# Designing a minibinder against an ACB domain-containing protein

The target is an ACB domain-containing protein with this sequence: MTLVQKFDKAVLVINNLPKDSSYAPSNSEKLIFYSNYKQATEGPCNTKRPGMLDFVGKSKWDTWDGLKDISKDKAMQNYIDALISVMDKIPDSDYKKSFLACE

The starting design is a minibinder of 67 residues: SPLSPIGRALLRRYRAIRRRYPNPAVDRVFREYLRQILEAAREGDVAFARRGVAQFDDVARELAAQQ

Computed backbone of the complex, before any changes:
Amino acid sequence: MTLVQKFDKAVLVINNLPKDSSYAPSNSEKLIFYSNYKQATEGPCNTKRPGMLDFVGKSKWDTWDGLKDISKDKAMQNYIDALISVMDKIPDSDYKKSFLACE
Amino acid sequence: SPLSPIGRALLRRYRAIRRRYPNPAVDRVFREYLRQILEAAREGDVAFARRGVAQFDDVARELAAQQ
Repeated sequence: MTLVQKFDKAVLVINNLPKDSSYAPSNSEKLIFYSNYKQATEGPCNTKRPGMLDFVGKSKWDTWDGLKDISKDKAMQNYIDALISVMDKIPDSDYKKSFLACE
Repeated sequence: SPLSPIGRALLRRYRAIRRRYPNPAVDRVFREYLRQILEAAREGDVAFARRGVAQFDDVARELAAQQ
């Protein structure tokens, strides 16, 4: 299975966490997933920093911009590694089984 | 229980901003964010909480620049 295929499966695991799941990512974990997703799909940060009073937007932008020039492939691997680091907390699902079957 | 160092730094910043910028809409946004940062600190998410303290300073500078 290709890196892109593993990455896509990892994104499905995170995006399909049940709303009442025993695991909800921390704010820092959300930023790690967000920033590496943006870097993996769009490359280095290329937007203007959000304006006044948009605290959430600023945090998301700063974390993405902080990845600097890491490659799309490295960002995909970072996303996958972040998922693996919390895997024990994630409820069983077909998405989790599908991801684990590939690595 | 007593405020942590992060909680004290946040409260000092909030009080200064509220005194200088008493607009209720601005105050509501700062109070909502203050709550989020303090909650993250209680949950042990120190990196997020420290980032939040820096964000208060950043936004205060932006508000001052618009005067």

All the structures and binding effects described here are inferred by computation, and none has been measured.

## The binder's loop and its neighbouring helices

What does D45V do in the loop between the binder's second and third helices? Asp45 hydrogen-bonds to both the backbone and the side chain of target Ser28. The candidate comes out behind the starting design in the prediction, and has no reliable bound position. Valine's side chain cannot accept hydrogen bonds, so the loop probably loses an anchor.

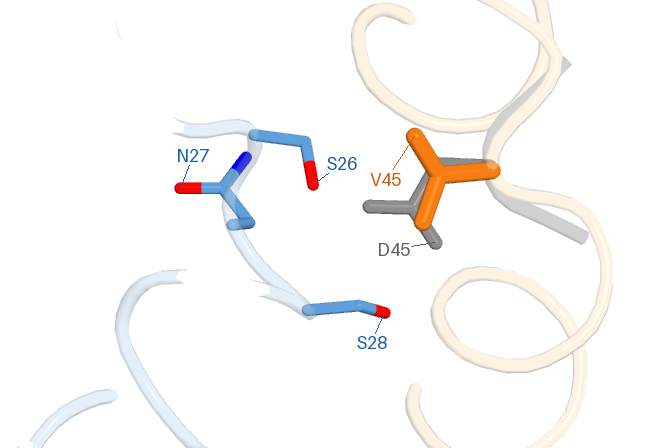
D45V is laid onto the earlier design's pose, with the old side chain in gray, the new one in orange, and target Ser26, Asn27 and Ser28 in blue. In every panel, a dashed line is a polar contact in that particular model; the text counts only contacts that most of the models share.

How does Y33M fare on helix 2, where binder Tyr33 rests against target Phe55? The modelled interaction gets weaker, and the binder's placement becomes uncertain. Methionine is hydrophobic enough to sit beside a phenyl ring, so a greasy side chain alone may not be what this position needs.

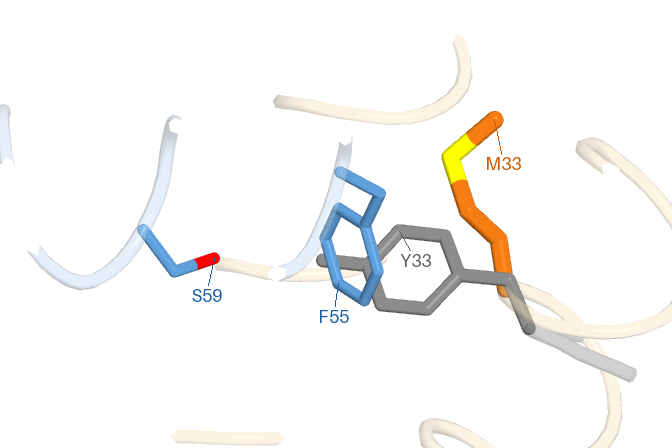
Y33M is shown beside target Phe55 and Ser59.

What happens with R51N, which shortens a helix 3 side chain lying against target Ser59? This is a poorer predicted binder, with no dependable pose, so the starting design remains the incumbent. Asparagine is polar, but it may lack the reach or the charge that arginine brings.

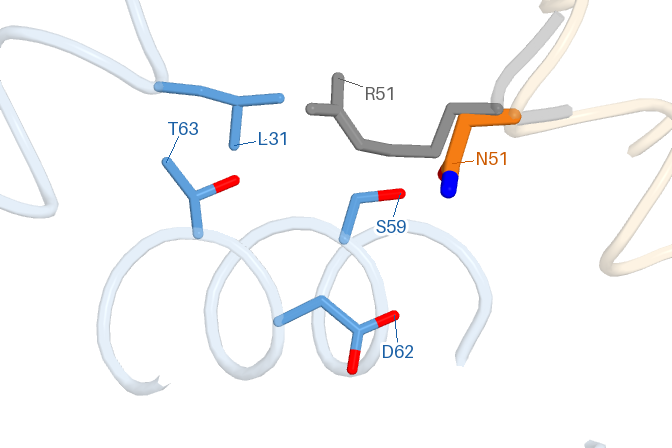
R51N appears with target Leu31, Ser59, Asp62 and Thr63.

## Charged side chains along helix 3

Can an aromatic ring stand in for an acid, as in D58Y? Binder Asp58 forms salt bridges with target Arg49 and Lys58. The candidate falls behind in the prediction and cannot be placed with confidence. A bulky, neutral tyrosine presumably leaves those positive charges without their partner.

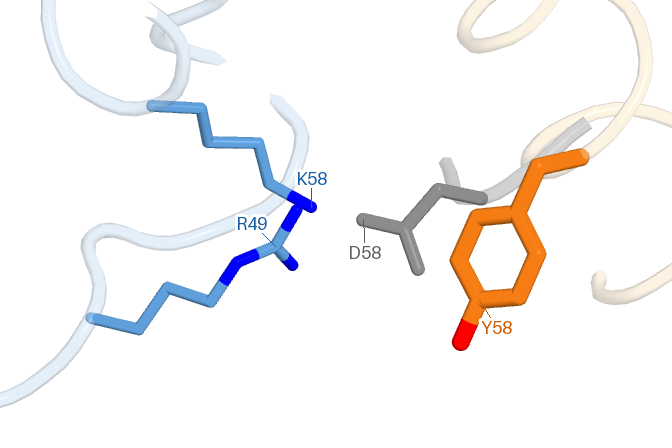
D58Y is drawn with target Arg49 and Lys58.

What about E62G, one turn further along? Binder Glu62 lies against target Met52 and pairs with the charge of target Lys58. The modelled interaction weakens, leaving no trustworthy pose. Glycine removes the side chain behind these contacts and also tends to loosen a helix, and either effect could be responsible.

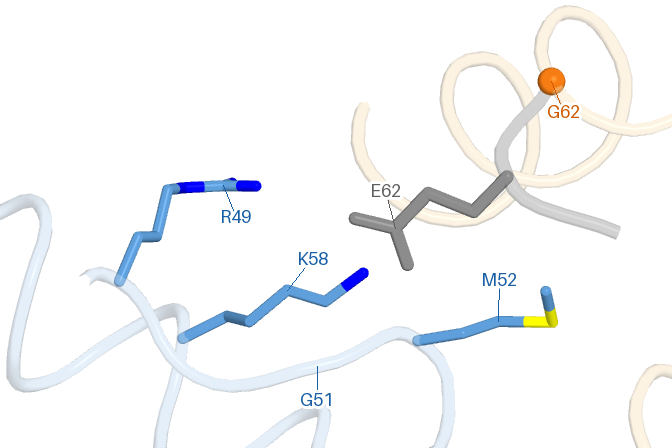
E62G is shown among target Arg49, Gly51, Met52 and Lys58.

Does it matter which positive side chain meets target Ser59? R51K puts lysine in place of the binder arginine that touches it. The result is a poorer predicted binder whose position on the target is unresolved. Charge alone seems insufficient, and arginine's longer reach and flat guanidinium group may matter as well.

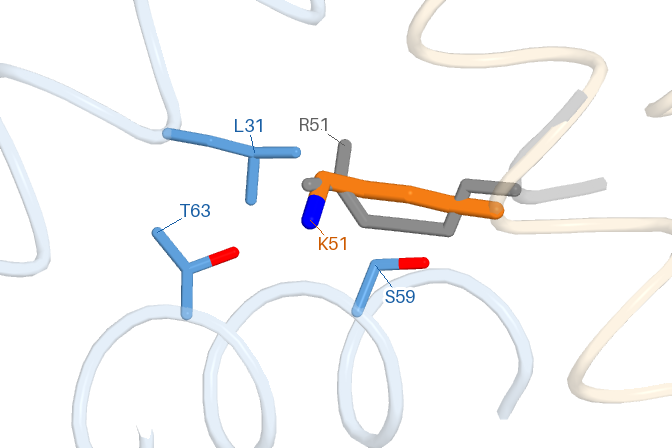
R51K appears beside target Leu31, Ser59 and Thr63.

What does one extra methylene do in D58E, at the binder aspartate that pairs with target Arg49 and Lys58? The candidate comes out ahead in the prediction and becomes the incumbent. Glu58 makes salt bridges with the same partners, so the gain involves no new pairing. Plausibly the longer side chain brings its carboxylate to them with less strain.

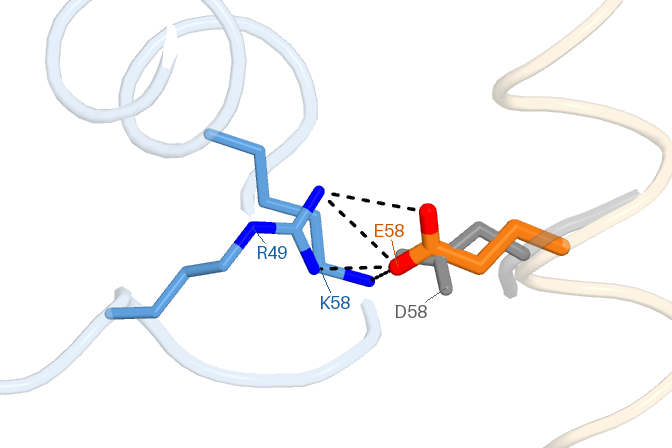
D58E is shown with target Arg49 and Lys58.

How do R51L and Q66A fare together on the Glu58 design? Here binder Arg51 touches target Leu31 and Ser59, while binder Gln66, at the end of helix 3, touches target Met52. The modelled interaction gets much weaker, and no convincing pose remains. The earlier substitutions at position 51 make the loss of arginine a suspect, but this candidate cannot separate the two changes.

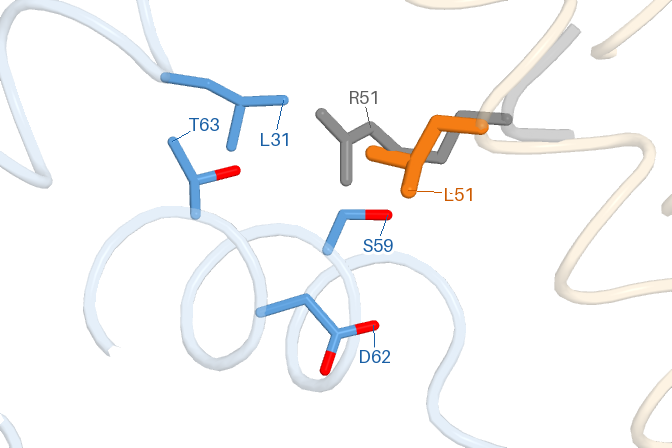
R51L is drawn near target Leu31, Ser59, Asp62 and Thr63.

## Around target Phe55 and Ser28

What follows when Y33D puts a small acid on helix 2? In the incumbent, Tyr33 leans on target Phe55 and hydrogen-bonds to target Ser59. The prediction is about level, and the substitution is not kept.

Asp33 still touches target Phe55 but lacks the hydrogen bond. Binder Ile37 and Phe48 take over from Val29 and Phe30 around that ring, binder Gln55 meets target Lys58, and binder Gln36 loses its hydrogen bond to target Asn27. These shifts may cancel out, and the tyrosine ring appears dispensable.

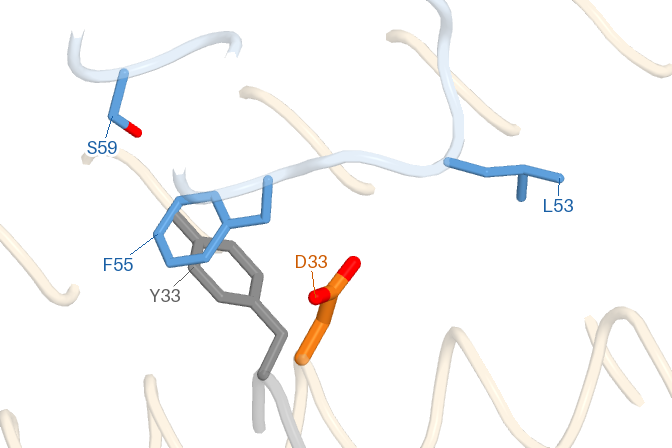
Y33D appears with target Leu53, Phe55 and Ser59.

Can a hydroxyl do the job of the loop's carboxylate in D45S? Binder Asp45 sits against target Ser28, hydrogen-bonding to its backbone and side chain. This candidate lands far behind in the prediction, without a reliable bound arrangement. Serine can form hydrogen bonds, but being shorter and uncharged, it probably cannot reproduce the aspartate's hold.

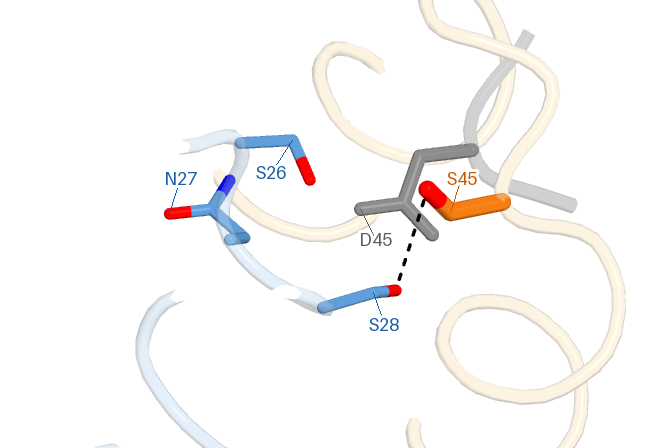
D45S is shown next to target Ser26, Asn27 and Ser28.

What comes of pairing two aliphatic substitutions, Y33V and E62L? Binder Tyr33 contacts target Phe55 and Ser59, and binder Glu62 contacts target Met52 and Lys58. Together they give a poorer predicted binder.

Val33 still meets target Phe55 and Leu62 still meets target Met52, but the hydrogen bond to target Ser59 and the salt bridge from position 62 are gone. Binder Val29 also leaves target Phe55 and binder Gln36 lets go of target Asn27, while binder Gln55 gains contact with target Lys58. Lost polar interactions may explain the decline, though neither substitution can be singled out.

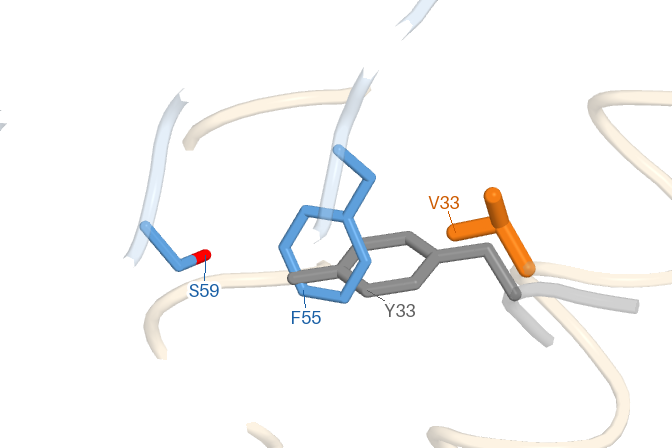
Y33V is drawn with target Phe55 and Ser59.

What is the effect of F56N, at a helix 3 phenylalanine that only grazes target Phe55? The modelled interaction becomes far weaker, and the binder has no well-defined place on the target. So faint a contact does not explain the result. Binder Phe56 may help hold the binder's own helices together, a job poorly suited to a small polar amide.

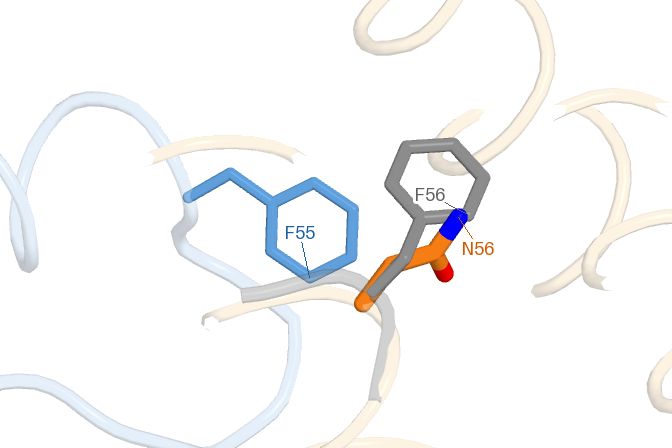
F56N appears beside target Phe55.

How does helix 2 respond to Y33N combined with I37G? Binder Tyr33 touches target Phe55 and hydrogen-bonds to target Ser59, whereas binder Ile37 has no consistent contact with the target. The candidate comes out far ahead in the prediction, and both substitutions join Glu58 in the new incumbent.

Asn33 stays against target Phe55 without the hydrogen bond, Gly37 makes no lasting target contact, and binder Gln36 loses its bond to target Asn27. These contacts do not account for the gain. Smaller side chains might let the helices settle better around target Phe55, but the credit belongs to the pair.

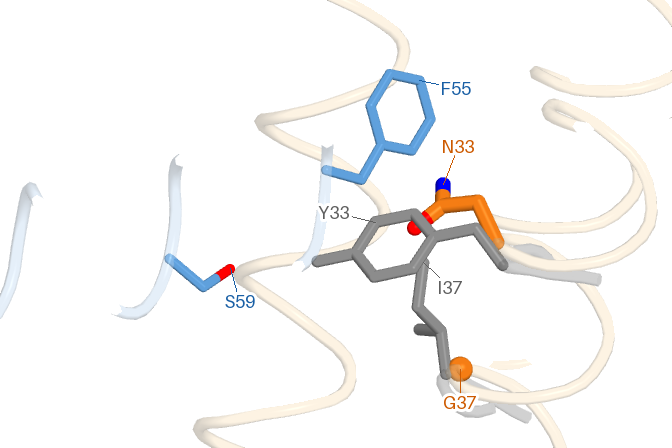
Y33N and I37G are shown with target Phe55 and Ser59.

What does Q55H change in the middle of helix 3? Binder Gln55 rests on target Phe55 and hydrogen-bonds to that residue's backbone and to target Ser59. This is a much better predicted binder, and it takes over as the incumbent.

His55 gives up those hydrogen bonds, forms one with target Lys58, and nestles against target Leu53, Phe55 and Lys58. Binder Phe48 gains contact with target Phe55 and a backbone hydrogen bond to target Ser28. Binder Phe30 and Val59 both leave target Phe55, with Phe30 now touching target Leu53. Histidine probably suits this mixed site because its ring offers both a flat packing surface and polar nitrogens.

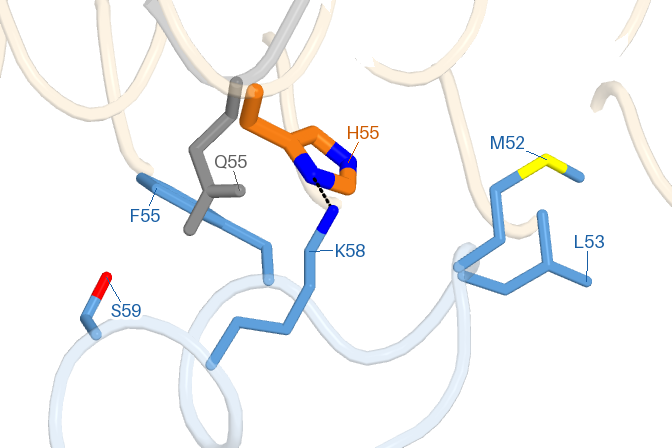
Q55H is drawn among target Met52, Leu53, Phe55, Lys58 and Ser59.

## The surfaces near target Asn27, Leu53 and Leu31

How does D45S behave in the design carrying His55? Binder Asp45 now hydrogen-bonds to the backbones of target Asn27 and Ser28, as well as to the Ser28 side chain. Once again, the modelled interaction gets much weaker.

Ser45 merely brushes target Ser26, Asn27 and Ser28. Binder Glu43 picks up target Ser26, but binder Arg51 loses target Leu31 and Phe55, and binder Val59 loses target Met52. Aspartate likely caps the start of a target helix, where exposed backbone NH groups welcome a negative charge, and this anchor may position distant parts of the binder too.

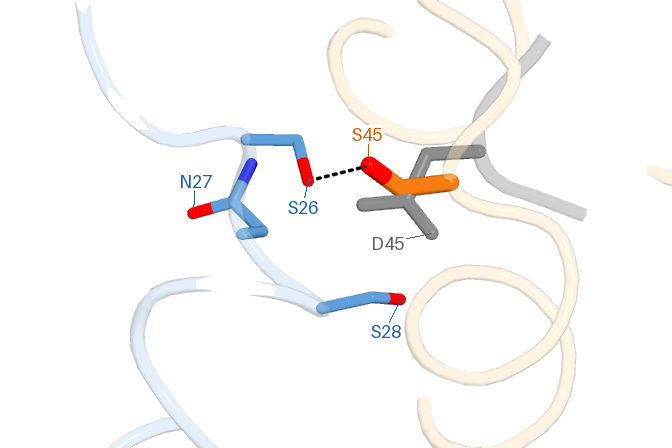
D45S appears with target Ser26, Asn27 and Ser28.

What does a larger ring do in F30W, where helix 2 meets target Leu53 through Phe30? Predicted binding is essentially unchanged, so the incumbent stays. Trp30 reaches target Met52 as well as Leu53, but binder His55 loses its contact with that leucine. The added surface may simply trade one contact for another.

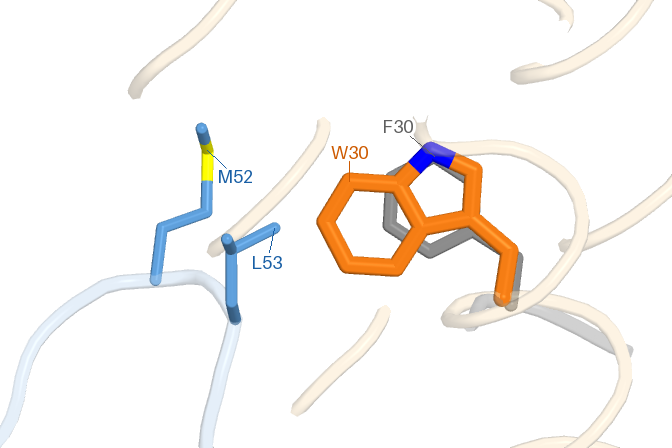
F30W is shown beside target Met52 and Leu53.

And what of V26Y, a turn earlier on helix 2, where Val26 only skims target Leu53? The candidate roughly ties with the incumbent in the prediction and is not carried forward. Tyr26 lies against target Met52 and Leu53, while binder His55 again parts from the leucine. Extra bulk here seems to redistribute the packing without improving it.

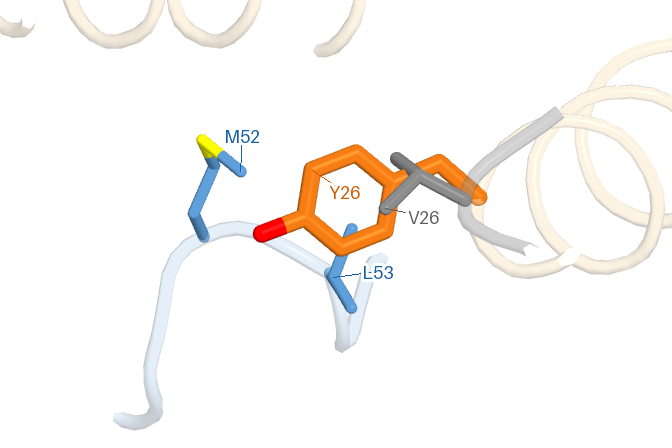
V26Y is drawn with target Met52 and Leu53.

Can a phenyl ring take the place of a guanidinium group in R51F? On the incumbent's helix 3, Arg51 lies along target Leu31 and Phe55 and hydrogen-bonds to target Thr63. The candidate comes out behind in the prediction. Phe51 touches target Leu31, Phe55 and Ser59 but makes no bond to Thr63. Arginine probably serves better because it combines a long packing surface with a charged, hydrogen-bonding tip.

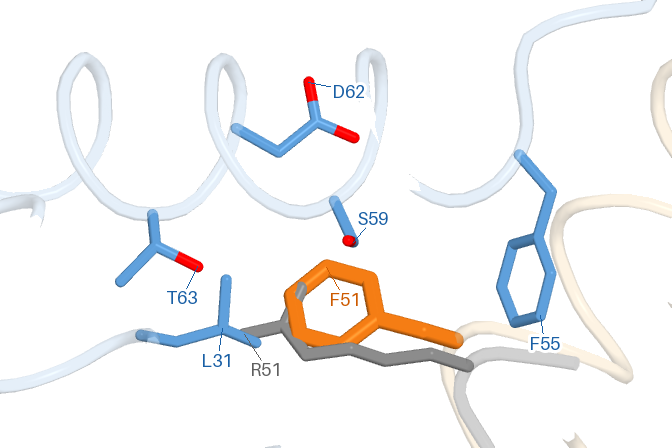
R51F appears among target Leu31, Phe55, Ser59, Asp62 and Thr63.

## The interface as a whole

The best design in the series carries Y33N, I37G, Q55H and D58E. It is a far better predicted binder than the start, and its interface is modelled with confidence. Its sequence is: SPLSPIGRALLRRYRAIRRRYPNPAVDRVFRENLRQGLEAAREGDVAFARRGVAHFDEVARELAAQQ

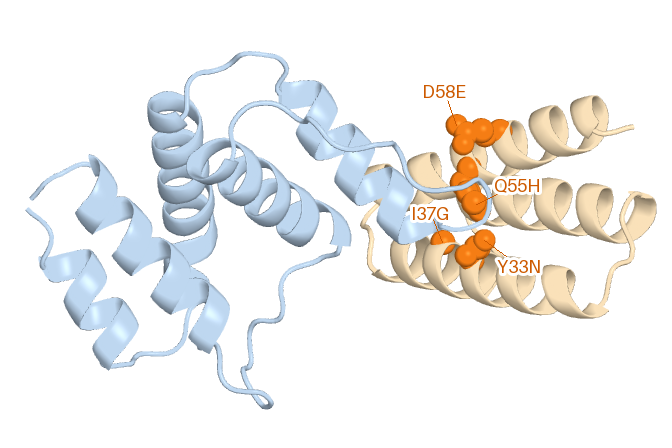
The whole final complex is shown with the target in pale blue, the binder in pale orange, and the side chains that differ from the start as orange spheres.

The predictions favor a binder with well-placed acids on either side of a largely hydrophobic centre. Binder position 45 needs aspartate to hydrogen-bond with target Asn27 and Ser28. At binder position 58, facing target Arg49 and Lys58, glutamate is preferred to aspartate.

Between these anchors, the models favor histidine at binder position 55, against target Leu53, Phe55 and Lys58, and arginine at binder position 51, spanning target Leu31, Phe55 and Thr63. On helix 2 they favor Asn33 and Gly37 as a pair. Binder Phe48 covers target Asn27, Leu31 and Phe55, binder Phe30 meets target Leu53, and binder Val59, Glu62 and Leu63 gather around target Met52, although no candidate varies positions 48, 59 or 63.

Larger aromatics at binder positions 26 and 30 bring no predicted benefit. The computed results argue against valine or serine at 45, tyrosine at 58, methionine at 33, glycine at 62, and every replacement tried for Arg51, even lysine. They also favor keeping binder Phe56, which may support the fold despite having so little contact with the target.